A binder for the sulfur carrier protein ThiS faces a mixed surface of strands and loops, where nonpolar side chains lie among charged groups and exposed backbone. The chemical problem is to cover the nonpolar parts without stranding polar groups that would otherwise bond to water.

The target sequence is: MIQVTVNNTLQNTKIDSLLEDLIKGLDIDTHGCAIAVDDQIVPRTEWSTFVVKNDMSINIFQAIAGG

The starting design, a helical minibinder of 94 residues, is: SMLRRIREIAEREGSLVAGILAIPGLSVEEFEEFIRDVEERIGKLSEKDREGIERLKEIYYERKSGKVKTLAEFANKVQSNENTYNILARAILN

Backbone model:
Amino acid sequence: MIQVTVNNTLQNTKIDSLLEDLIKGLDIDTHGCAIAVDDQIVPRTEWSTFVVKNDMSINIFQAIAGG
Amino acid sequence: SMLRRIREIAEREGSLVAGILAIPGLSVEEFEEFIRDVEERIGKLSEKDREGIERLKEIYYERKSGKVKTLAEFANKVQSNENTYNILARAILN
Repeated sequence: MIQVTVNNTLQNTKIDSLLEDLIKGLDIDTHGCAIAVDDQIVPRTEWSTFVVKNDMSINIFQAIAGG
Repeated sequence: SMLRRIREIAEREGSLVAGILAIPGLSVEEFEEFIRDVEERIGKLSEKDREGIERLKEIYYERKSGKVKTLAEFANKVQSNENTYNILARAILN
């Protein structure tokens, strides 16, 4: 098991978990979202191949509608 | 162009905020090109447009200097400033 944060909340996940699988496991709707790992944007096309590592900080950003 | 690159990111991700979050990754030279591209895209700049651009420059350099420590803080500052958010939304989405 490894430990990461998602929006500052600790999460445990299996070694070699993919970013996409972690997000699905959290039941998060990602429409219109951007995701950063360790302060670097991970493009949506890379979520299904991005391997999550221990101590990563994951942030999910939602656009403000009607800004 | 730098604006085209940012627009392509926003389109690919289906997210304006994805485009906004690409901005702090630009080098100073690329950021200056991005600003020129935004000004060209918008054309006639109102007073509020100029204020929005100046605020964006401030936030960008605060990010580069370390005063703005995270992408989350960068995104919050940009999205909470009406003039900055408005001009970016117009340049990136239209």

Every structure and binding outcome here comes from computation, not measurement. Each candidate is built on and compared with the reference, the best design so far. Substitutions always refer to the binder.

## Candidate 1: S15E

The binder bearing S15E is predicted to hold the target less well than the reference. The substitution puts a longer, negatively charged side chain in a loop. Neither design has a reliably modelled position on ThiS, so contacts cannot explain the difference.

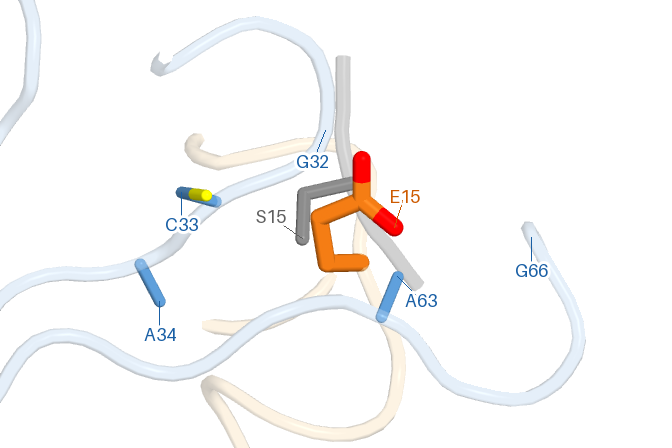
S15E near target G32, C33, A34, A63 and G66, with the old side chain gray, the new one orange and target residues blue. These views use one predicted model apiece and draw its polar contacts as dashes; the text goes by what most predictions agree on, which may be fewer bonds.

## Candidate 2: A18M/Y85M

With A18M/Y85M, predicted affinity stays about the same. Methionine replaces a small residue in helix 2 and an aromatic one in helix 6. Docking remains uncertain, so this says little about either position, and the starting design stays the reference.

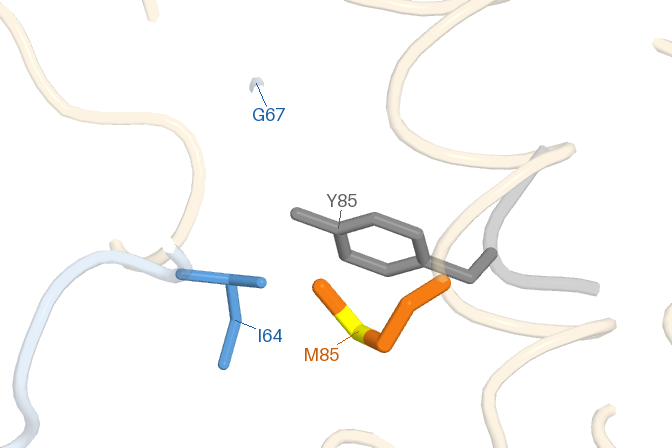
Y85M beside target I64 and G67.

## Candidate 3: G14E

The G14E mutant looks like an improvement in the model. A defined complex now emerges, although the new loop glutamate only grazes target G32. So faint a contact hardly explains the gain; replacing flexible glycine may instead restrict the loop to a useful shape. G14E is carried forward.

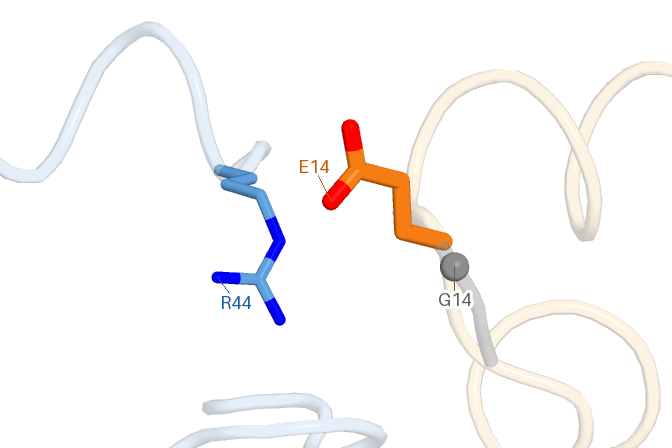
G14E beside target R44.

## Candidate 4: E11K/P24A

E11K/P24A produces weaker predicted binding. Neither E11 in helix 1 nor P24 in helix 2 has a lasting target contact in the reference, yet the docking becomes uncertain. The charge reversal or the loss of proline's rigidity may act indirectly, but the contacts offer no explanation.

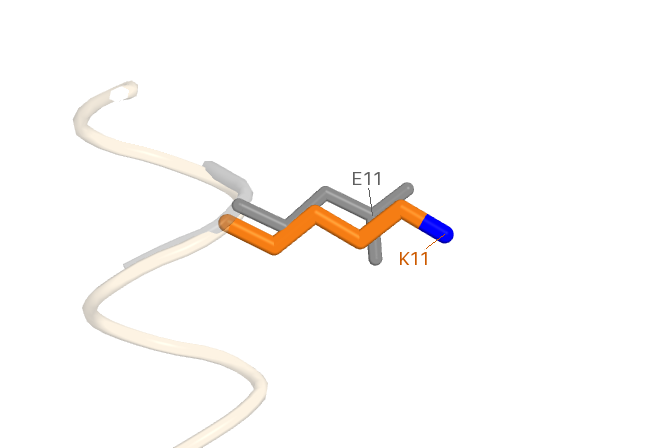
E11K, with no target residue close enough to be drawn.

## Candidate 5: A72Y

A72Y is expected to weaken binding. In the reference, A72 of helix 5 rests against the ring of target F61, on a strand. With tyrosine, the model no longer places the binder reliably, which suggests too little room for a second ring here.

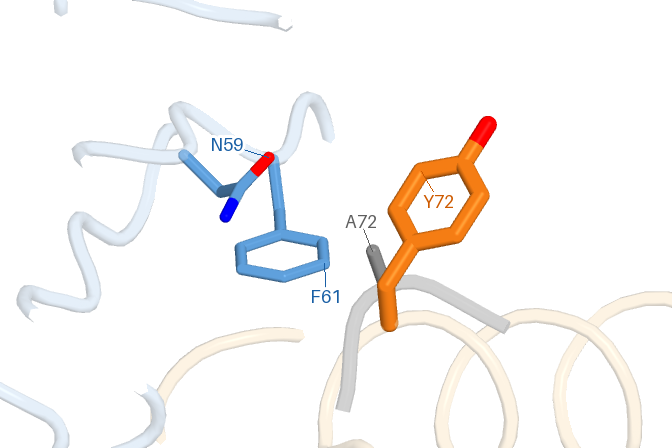
A72Y beside target N59 and F61.

## Candidate 6: L71V/Y85F

The binder bearing L71V/Y85F is predicted to bind far less well, and its docking is uncertain. In the reference, L71 of helix 5 lies against target D39 and I41 and hydrogen-bonds to D39 through its own backbone. Y85 contacts target I64 and G67 and hydrogen-bonds to the I64 backbone.

Valine shortens the nonpolar reach, while phenylalanine lacks the hydroxyl for that tyrosine bond. Either change, or both, could account for the loss.

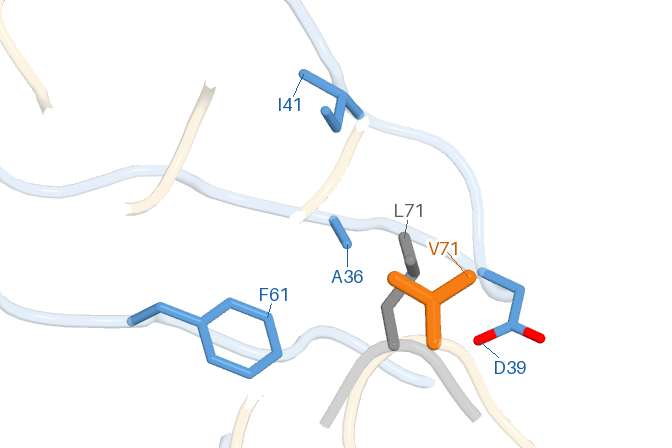
L71V among target A36, D39, I41 and F61.

## Candidate 7: S15G/K69R

With S15G/K69R, predicted affinity falls. Reference S15 sits against target G32 and hydrogen-bonds to its backbone, whereas K69, in another loop, only brushes target D39. The candidate has no dependable binding geometry. Losing the serine hydroxyl is a plausible cause, though K69R may contribute.

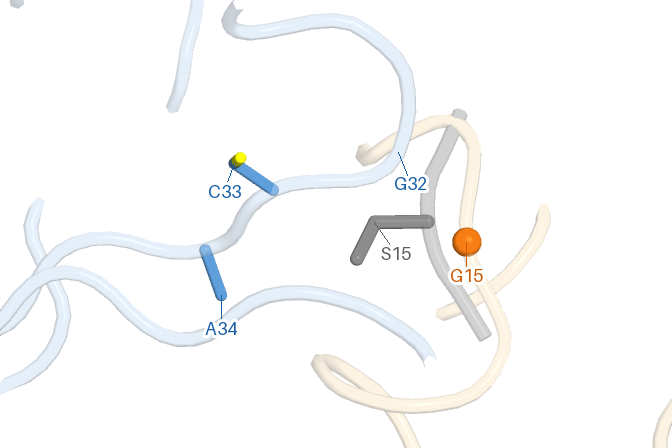
S15G near target G32, C33 and A34.

## Candidate 8: V17P/K44N

The V17P/K44N mutant comes out ahead in predicted binding. In helix 2, V17 contacts target C33 and F61; proline keeps F61 and exchanges C33 for Q62 and A63. Its compact ring may fit this stretch well, and proline is often tolerated near the start of a helix.

Binder loop position 44 has no persistent target contact with either residue. Proline is thus the likelier contributor, but it is not tested alone. Both substitutions enter the reference.

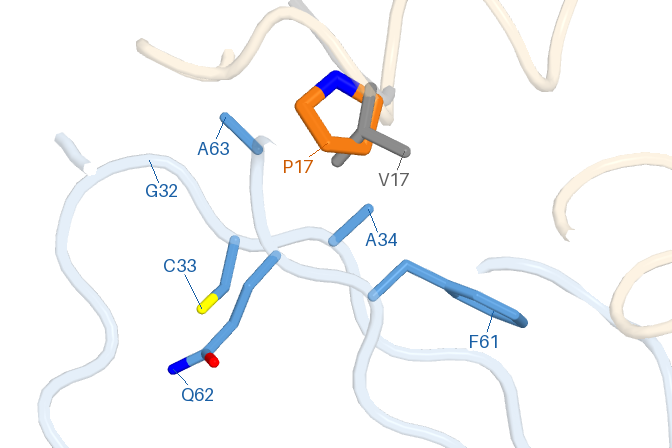
V17P beside target G32, C33, A34, F61, Q62 and A63.

## Candidate 9: A72I

A72I yields weaker predicted binding. Isoleucine retains alanine's contact with target F61, reaches target N59 and gains a hydrogen bond from its backbone to target D39. More contacts therefore need not mean a better fit. Together with A72Y, this suggests that bulk here disturbs how helix 5 sits.

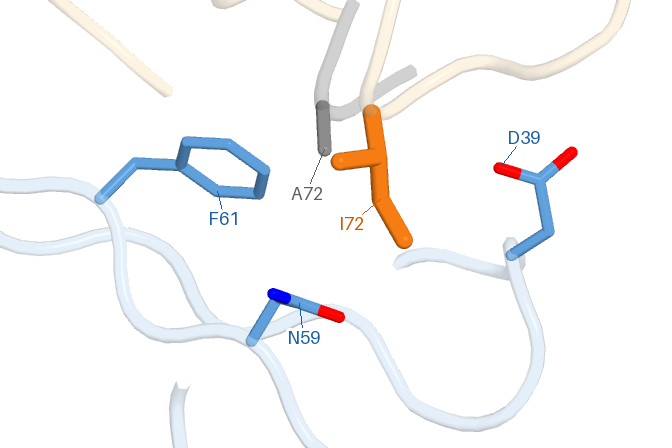
A72I beside target D39, N59 and F61.

## Candidate 10: A75M

A75M is expected to strengthen binding greatly. One helical turn beyond A72, both alanine and methionine touch target F61. The partner is unchanged, so the gain presumably lies in how fully it is covered: methionine is long and flexible, and its sulfur-containing side chain suits an aromatic face. A75M joins the reference.

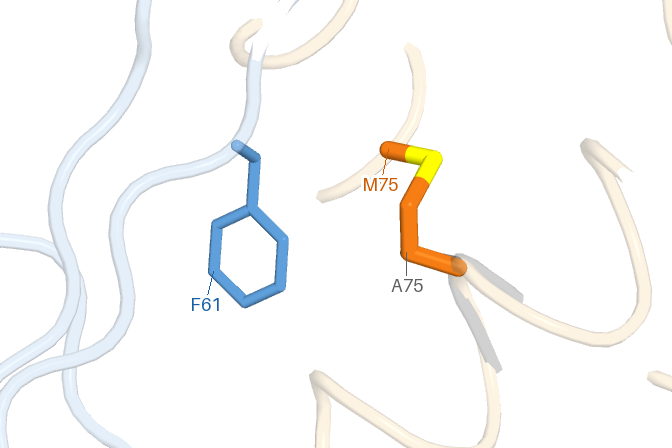
A75M beside target F61.

## Candidate 11: G19A/E51Q

The binder bearing G19A/E51Q is predicted to bind about as well as the reference. Position 19 in helix 2 and position 51 in helix 4 have no sustained target contact before or after. Binder P17 loses its contact with target Q62 at no evident cost. The reference is unchanged.

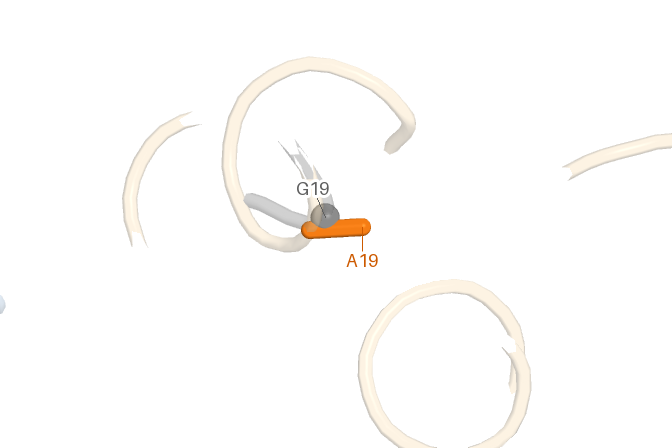
G19A, with no target residue within drawing range.

## Candidate 12: S15Q/L21F

With S15Q/L21F, predicted affinity drops sharply. Reference S15 now hydrogen-bonds to the backbone of both target G32 and C33, while L21 in helix 2 nestles against target I41 and F61. The candidate loses its well-defined placement. Both replacements are larger and could crowd the interface, but their effects cannot be separated.

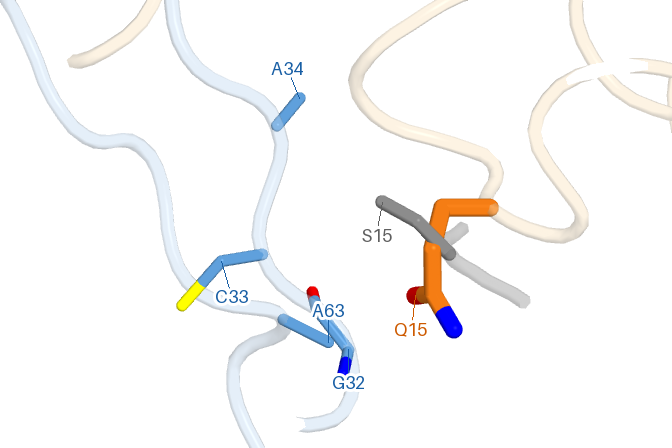
S15Q near target G32, C33, A34 and A63.

## Candidate 13: S15L

The S15L mutant looks like a large step backward in the model, and its docking is unreliable. This change isolates position 15: leucine adds bulk and has no side-chain group that can bond to the backbone of target G32 or C33.

Every candidate replacing this serine, whether with glutamate, glycine, glutamine or leucine, fares worse, though two carry a second substitution. The position appears to need both small size and a hydroxyl.

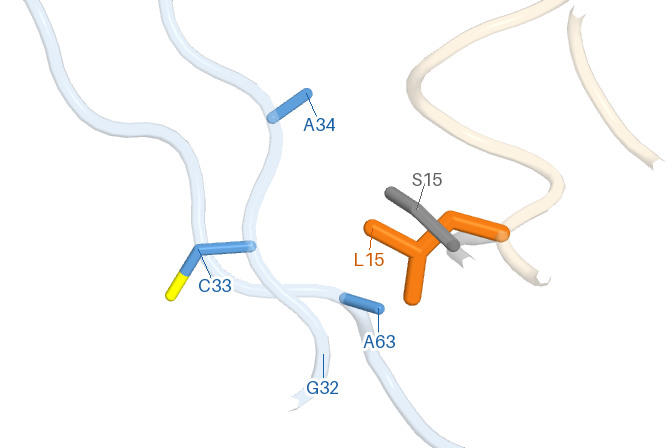
S15L near target G32, C33, A34 and A63.

## Candidate 14: R41Y

R41Y leaves predicted binding essentially unaltered. Neither arginine nor tyrosine at this helix 3 position engages the target consistently, which probably explains why trading a charge for a ring matters little. It is not retained.

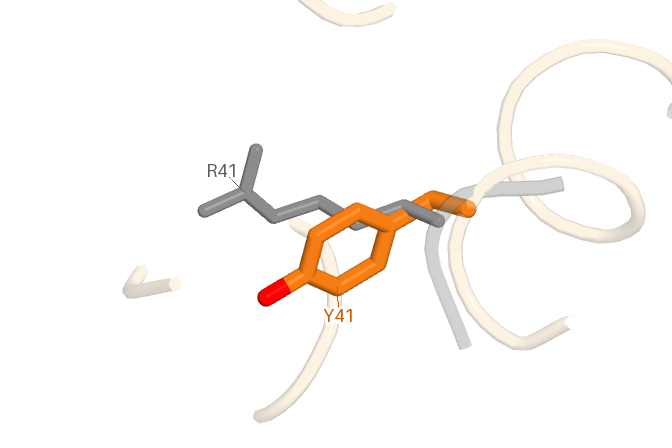
R41Y, with no target residue near enough to be shown.

## Candidate 15: A22Q

A22Q is expected to leave binding much as it is. Although next to L21 in helix 2, position 22 forms no stable target contact with either side chain. The contact between binder P17 and target Q62 again disappears, suggesting that it is dispensable. The reference stands.

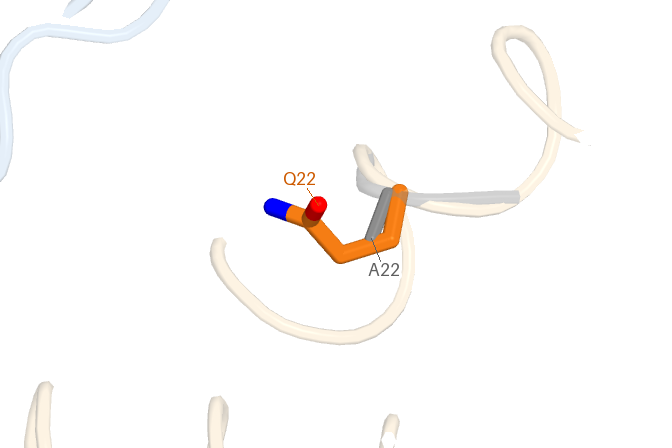
A22Q, with no target residue close enough to appear.

## Candidate 16: Y61R

The binder bearing Y61R is predicted to hold the target about as well as the reference. This helix 4 position makes no regular contact with ThiS as tyrosine or arginine, so the added charge apparently finds no partner there. The substitution is not kept.

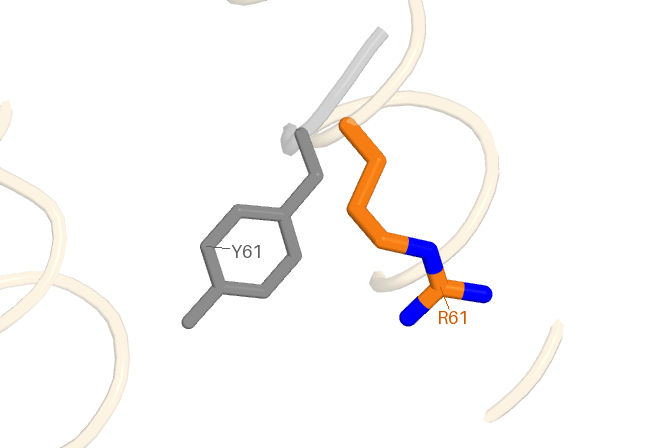
Y61R, with no target residue within drawing range.

## What the target favors

The best design overall is candidate 10, carrying G14E/V17P/K44N/A75M. Its predicted binding is far better than that of the starting design, and its interface is modelled with confidence.

Its sequence is: SMLRRIREIAEREESLPAGILAIPGLSVEEFEEFIRDVEERIGNLSEKDREGIERLKEIYYERKSGKVKTLAEFMNKVQSNENTYNILARAILN

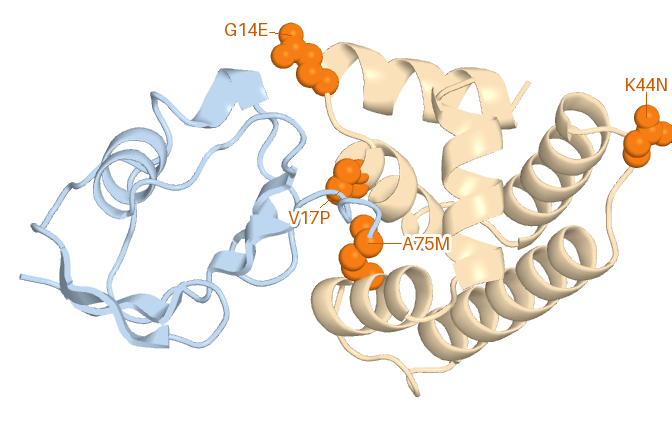
The whole final complex, with the target pale blue, the binder pale orange and side chains that differ from the start as orange spheres.

The predictions favor a closely fitted nonpolar cluster around target F61 and I41. Binder P17, L21, A72 and M75 surround F61, and L21 and L71 cover I41. Size preferences are local: position 72 does best with small alanine, whereas position 75 gains from long, flexible methionine.

Around this cluster, the models favor polar groups that meet the target backbone. Binder S15 bonds to G32 and C33, Q79 to Q62, and Y85 to I64. Binder E13 lies against target P43 and hydrogen-bonds with target R44, while binder R63 forms a salt bridge with target D39. E13, R63 and Q79 are never varied, so their importance is untested. Glutamate is preferred to glycine at position 14, perhaps for loop shape.

The predictions argue against replacing S15 or enlarging A72. They also support keeping L21, L71 and Y85, although the evidence there comes from paired substitutions. Changes away from the interface mostly gain nothing and, as E11K/P24A shows, can still weaken predicted binding.